# Minibinder design against an Undibacterium Hpt domain-containing protein

The target is an Hpt domain-containing protein from Undibacterium.

Target sequence: MPAFNYAAALQAADPEIIDIMAAPFLAALPQYLQDIETAASEQRHSDLRRHAHTLKGLAGNFGAEPIVSLSHTIEELGKQEQSAEAQPLLTTLKNELREFITVLSASA

Starting binder: MSKEERRENLEYAAEVFGELIRALRTAPTPEEALERVRKIVAEAYEEVKDDPKLVSLFERLEKQFESEIKELEQ

All structures and effects on binding here are a model's predictions, presumably reasonable but not measured.

## Step 1

R25L+L54M+Q64Y replaces binder Arg25, which salt-bridges target Asp35 and meets Gln31, Tyr32 and Arg50; Leu54, which grazes target Ile20; and Gln64, which hydrogen-bonds to target Gly57's backbone. The set is computed to be strongly unfavorable. No reliable binding mode emerges, possibly because two polar anchors disappear together.

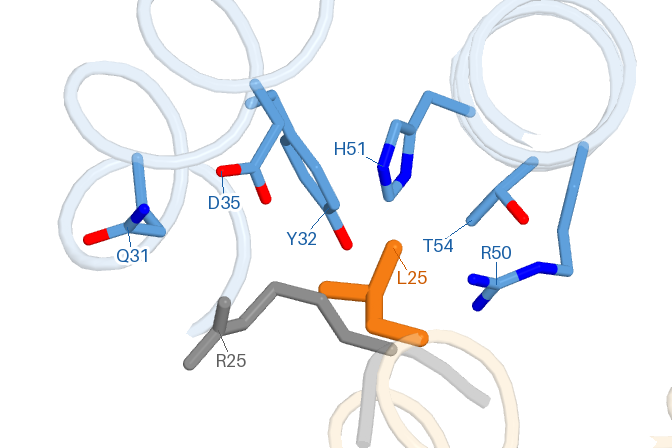
R25L near target Tyr32 and Asp35, with the old side chain gray, the new orange and target residues blue. Throughout, dashed lines are the polar contacts of just the one model drawn; the text goes by what most predictions agree on, which may be fewer bonds.

## Step 2

L10Q+A13N+A14L alters three binder residues around target Ile20 and is expected to hurt badly. Asn13 still meets Ile20, but Gln10 disengages and Leu14 shifts to target Ala23 and Pro24. Poorer cover of the nonpolar Ile20 may contribute.

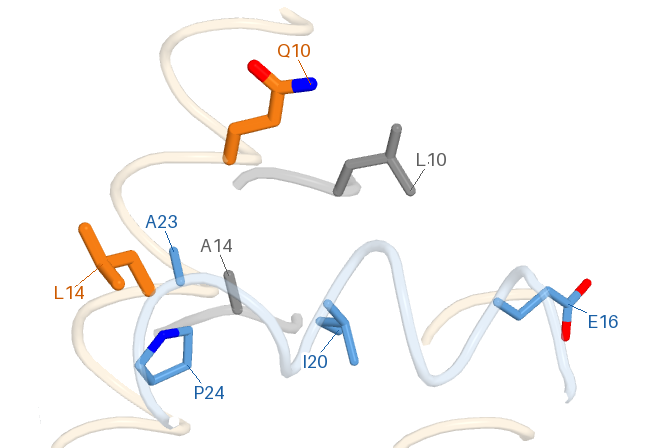
A14L and L10Q beside target Glu16, Ile20 and Pro24.

## Step 3

In L24V+E68Y+Q74E, the original residues respectively lean on target Thr54, form a backbone hydrogen bond with His53 and brush Arg49. The variant is far inferior by the score. Binder Val24 seems too short to reach Thr54, Tyr68 only skims His53, and Gln64 loses its hydrogen bond.

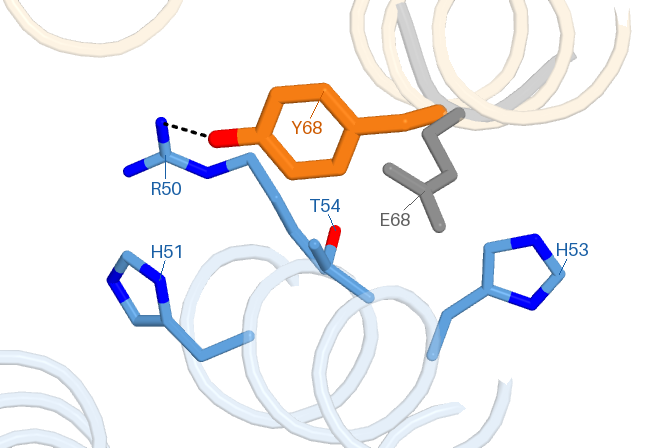
E68Y near target His53, with the old binder overlaid on the new pose.

## Step 4

R6M+F17Y+R25S removes the arginines paired with target Glu16 and Asp35 and adds a hydroxyl to the ring lying against Met21, Pro24 and Leu58. This is predicted to destabilize the complex. Binder Tyr17 hydrogen-bonds to target Asn61 but leaves Leu58, and the new bond apparently cannot offset the lost packing and salt bridges.

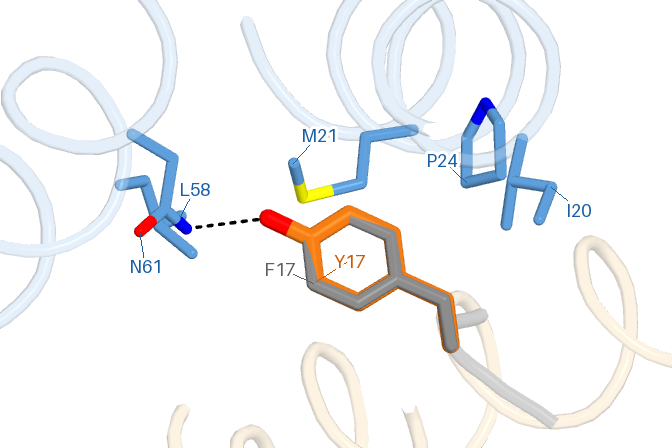
F17Y among target Met21, Pro24, Leu58 and Asn61.

## Step 5

R6N+A14Y+I21W+L57T changes binder Ile21, nestled among target Pro24, Tyr32 and Leu58, and three residues facing the target's Glu16–Pro24 stretch. It is computed to be highly unfavorable. The binder's placement becomes uncertain, perhaps because two large rings crowd the face of helix 1.

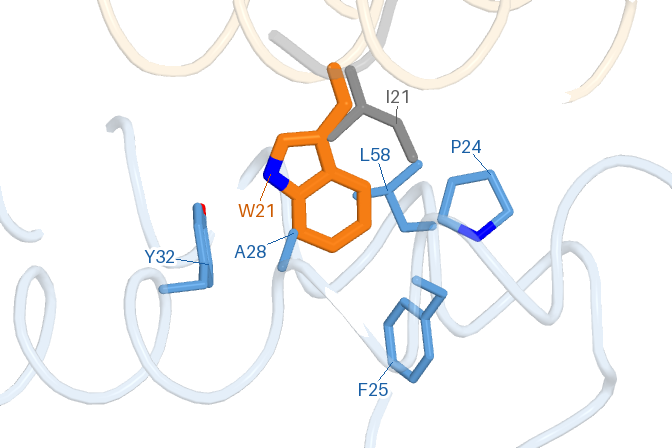
I21W near target Pro24, Tyr32 and Leu58.

## Step 6

A13M+I21L+R25K+E71K affects residues touching target Ile20, Leu58, Asp35 and His53, respectively, and is expected to hurt greatly. No dependable pose remains to explain why, though binder Lys71 could be repelled by target Arg49.

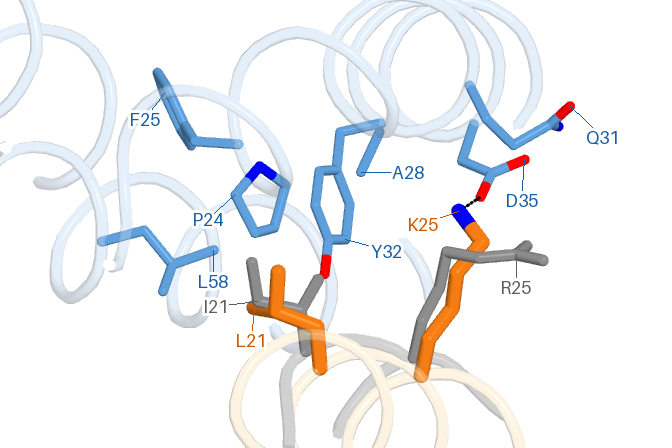
I21L and R25K beside target Tyr32, Asp35 and Leu58.

## Step 7

G18A+I21A+L57M+Q74R changes binder Ile21 again, along with Leu57, which rests on target Ile17 and Ile20, and two residues that merely graze the target. The result is far inferior by the score. Docking is unresolved, and alanine plausibly leaves a gap where Ile21 sat.

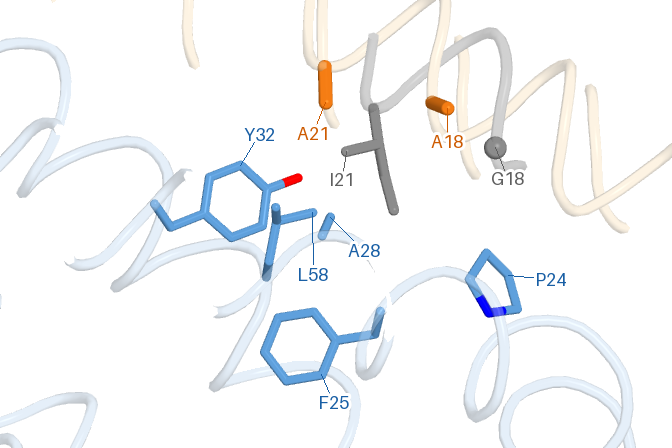
I21A and G18A near target Pro24 and Tyr32.

## Step 8

R6K+A14M+L24K+K53R swaps both salt-bridge partners of target Glu16, plus residues against Ile20 and Thr54. It is predicted to destabilize the complex severely. The pose is unreliable although both positive charges are kept, so bulk at binder position 14 or charge at 24 may be responsible.

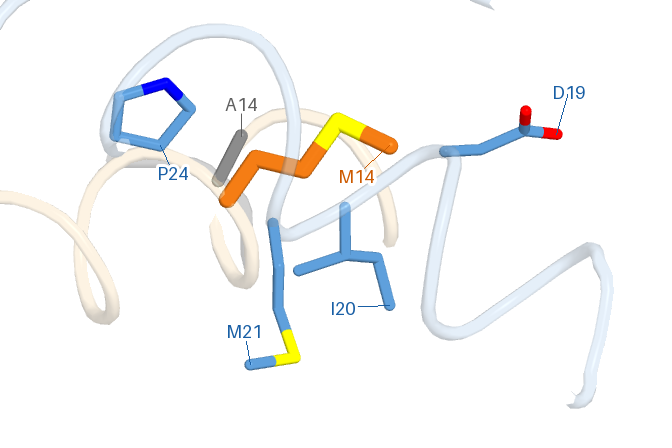
A14M near target Ile20 and Pro24, overlaid on the earlier design's pose.

## Step 9

I21K+L57F+Q74R alters the binder's packing against target Tyr32 and Leu58, its packing against Ile17 and Ile20, and its faint touch on Arg49. The combination is computed to be very unfavorable. No clear arrangement emerges, and burying lysine in a nonpolar site is a likely cost.

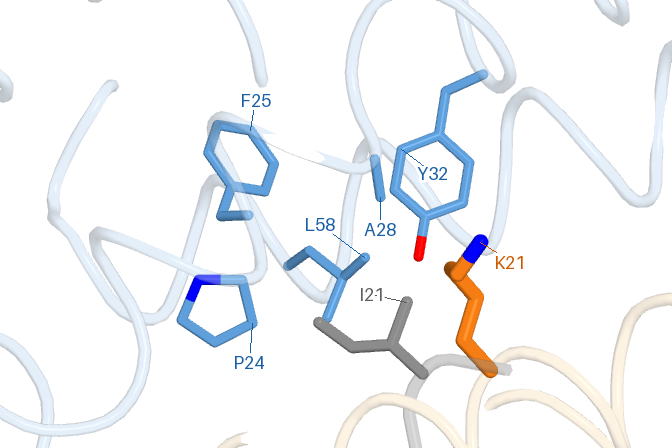
I21K among target Pro24, Tyr32 and Leu58.

## Step 10

A14L+L57Y+E71Q+Q74E enlarges two residues on target Ile20 and changes two beside Arg49. It is expected to hurt substantially. The binder has no well-defined position, which may reflect crowding around Ile20.

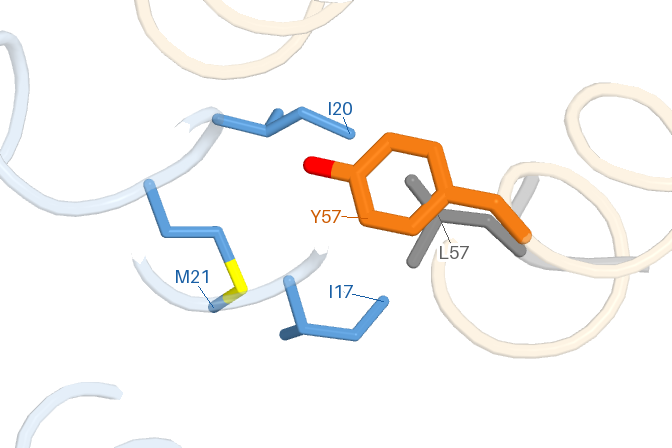
L57Y near target Ile17, Ile20 and Met21, overlaid on the earlier design's pose.

## Step 11

S56G+R60G+E68L replaces two helix 3 residues without lasting contacts and binder Glu68, which has a backbone hydrogen bond with target His53. The outcome is about neutral by the score, and the starting design remains the current lead. Leu68 keeps that bond and lies against His53, suggesting that this position does not need a charge.

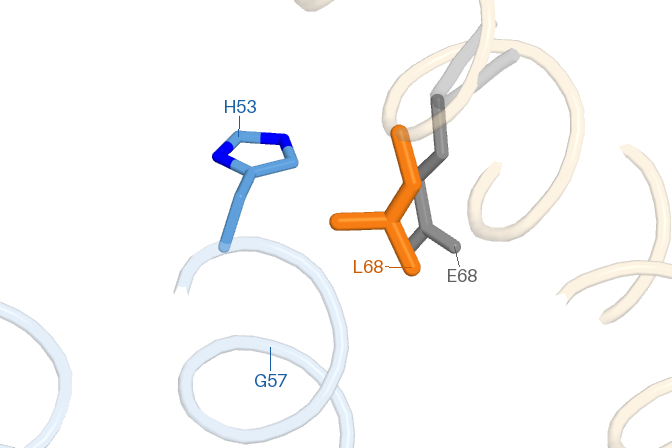
E68L beside target His53 and Gly57.

## Step 12

A14L+F17Q+L72A changes two residues on target Pro24, plus binder Leu72, which spans target Arg49, Arg50 and His53. The complex is predicted to be greatly destabilized. No trustworthy pose results, plausibly because nonpolar packing is removed from two separate patches.

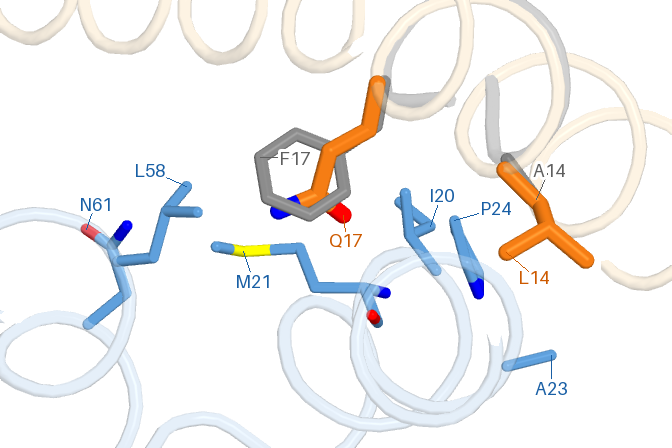
F17Q and A14L near target Met21, Pro24 and Leu58, overlaid on the earlier design's pose.

## Step 13

S2T+L10R+A14S+L24M changes a noncontacting loop residue and three on helix 1: Leu10 on target Glu16 and Ile20, Ala14 on target Ile20 and Pro24, and Leu24 on target Thr54. The set is computed to be favorable and becomes the current lead.

Binder Arg10 keeps the packing and adds a salt bridge to Glu16, while Ser14 hydrogen-bonds to Ile20's backbone. Met24 touches only lightly, and binder Arg60 gains a hydrogen bond to target Asn61. Adding polar bonds while keeping Ile20 covered probably helps, though no change is isolated.

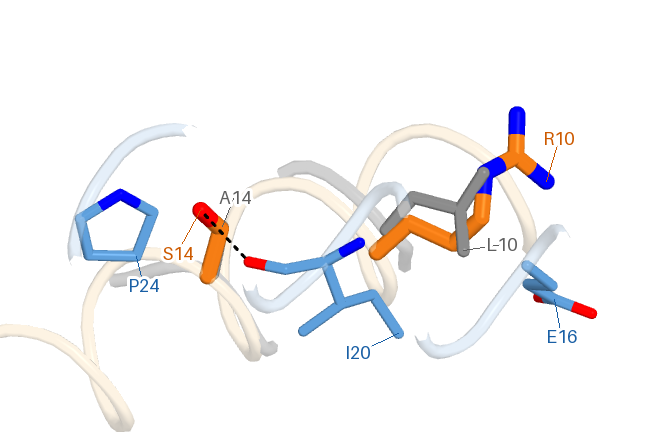
L10R and A14S beside target Glu16, Ile20 and Pro24.

## Step 14

F65Y+E68D+L72I makes conservative helix 3 swaps at residues touching target Leu58, His53, Arg49 and Arg50. The variant is far inferior to the current lead by the score. Binder Asp68 still bonds to His53, but Tyr65 scarcely reaches Leu58, Ile72 holds only Arg50, and Glu71 loses its His53 hydrogen bond. Exact shape seems to matter here.

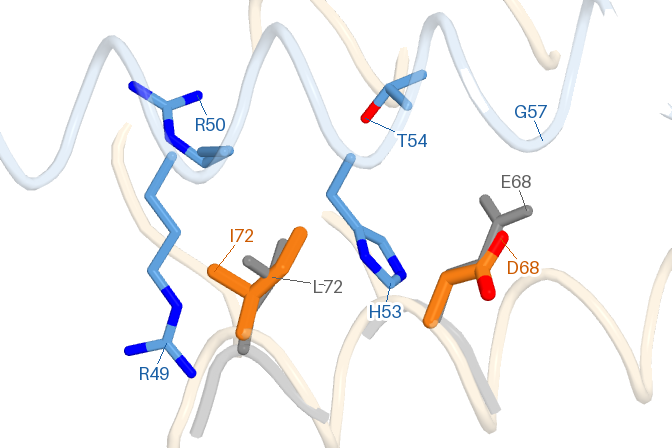
L72I and E68D near target Arg49, Arg50 and His53.

## Step 15

R10L+S14A+M24L+E62L reverts the residues bonded to target Glu16 and Ile20 and the one grazing Thr54, and changes the binder's noncontacting Glu62. This is expected to hurt. Packing on target Pro24 and Thr54 returns, but the polar bonds from binder positions 10, 14 and 60 vanish, supporting their proposed role in step 13.

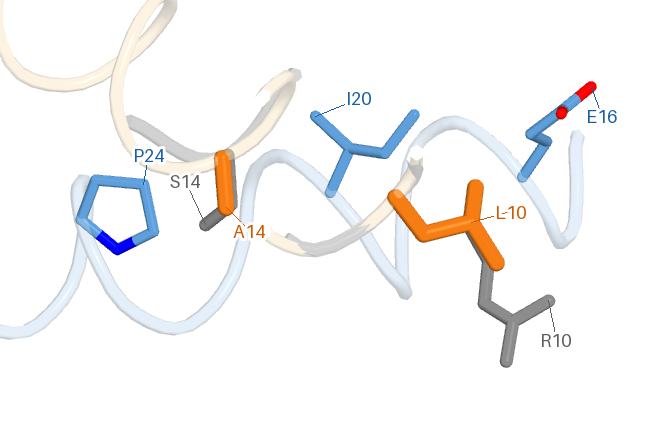
S14A and R10L beside target Glu16, Ile20 and Pro24.

## Step 16

K53S+E71R+Q74L replaces binder Lys53, salt-bridged to target Asp14 and Glu16; Glu71, bonded to target Arg49 and His53; and the peripheral Gln74. It is computed to be markedly unfavorable. Ser53 hardly reaches Glu16, and Arg71 merely rests on His53. Charge matching probably suffers at both ends of the interface.

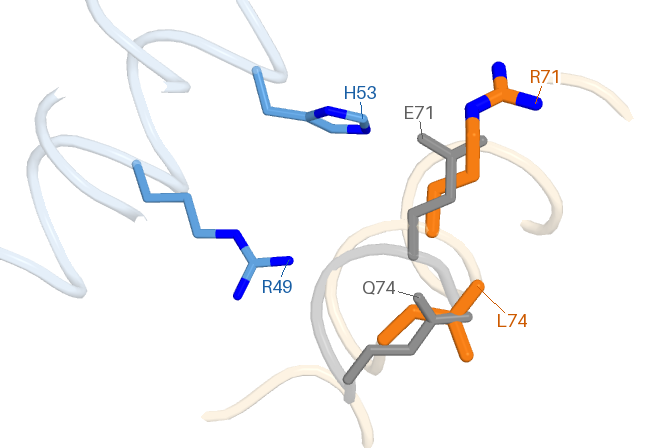
E71R and Q74L near target Arg49 and His53.

## Step 17

R10W+I21Q+F65L exchanges a partner of target Glu16 and two residues on Leu58, and is predicted to destabilize the complex sharply. Binder Trp10 packs without a salt bridge, Gln21 hydrogen-bonds to target Tyr32 but leaves Pro24, and Leu65 loses contact. A thinner nonpolar center is one likely cause.

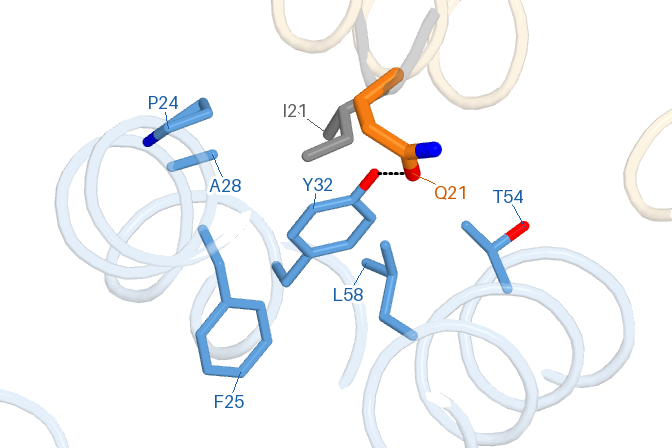
I21Q among target Pro24, Tyr32 and Leu58.

## Step 18

S14N+K53H+R60S+F65Y alters the respective partners of target Ile20, the Asp14 and Glu16 pair, Asn61 and Leu58. By the score, it is greatly inferior. Binder Asn14 adds a bond to target Asp19's backbone, but the salt bridges from positions 10 and 53 and the Asn61 bond disappear, presumably outweighing that gain.

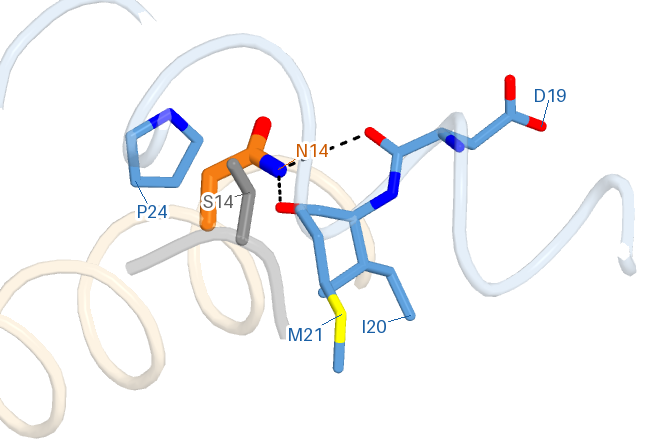
S14N beside target Asp19, Ile20 and Pro24.

## Step 19

R22E+P30L+L57F changes two residues with no persistent contacts and binder Leu57, which sits on target Ile17 and Ile20. It is expected to help and becomes the current lead.

Phe57 extends the packing to target Met21, while Leu30 settles against target Arg50, which also gains a backbone hydrogen bond with binder Ala27. Wider coverage at both ends may explain the gain. L57F also appears in step 9, which points toward I21K as the main liability there.

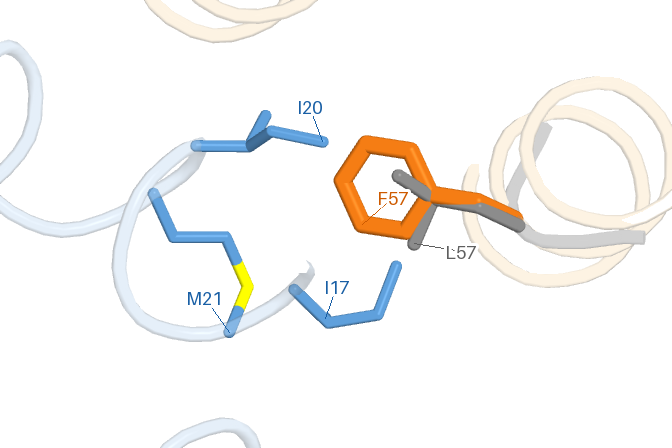
L57F against target Ile17, Ile20 and Met21.

## The best design and what the predictions favor

The best design combines S2T+L10R+A14S+L24M with R22E+P30L+L57F. It is far superior to the start by the score, with a confidently predicted interface.

Final binder: MTKEERRENREYASEVFGELIEAMRTAPTLEEALERVRKIVAEAYEEVKDDPKLVSFFERLEKQFESEIKELEQ

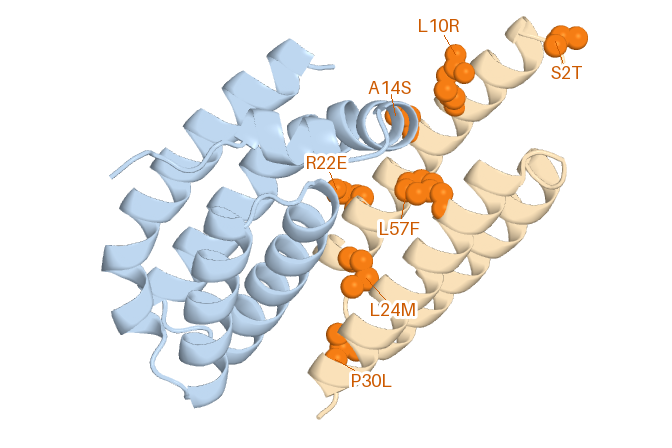
The final complex, with the target pale blue, the binder pale orange and changed side chains as orange spheres.

The predictions favor a nonpolar center, with binder Phe17, Ile21 and Phe65 around target Leu58, and Phe57 over target Ile17, Ile20 and Met21. Leucines at binder positions 30 and 72 suit the long side chain of target Arg50. Position 14 does best with a small hydrogen-bond donor, serine.

Around that center, they favor positive residues at binder positions 10, 53 and 25, facing target Glu16, Asp14 and Asp35, and glutamate at 71 beside target Arg49 and His53. Binder Arg60 and Gln64 add hydrogen bonds.

They disfavor sets that put bulk at position 14, replace Phe17, Ile21, Phe65 or Leu72, remove the charge at 25 or 53, or reverse it at 71. Every step combines several changes, so these preferences for individual positions remain inferences.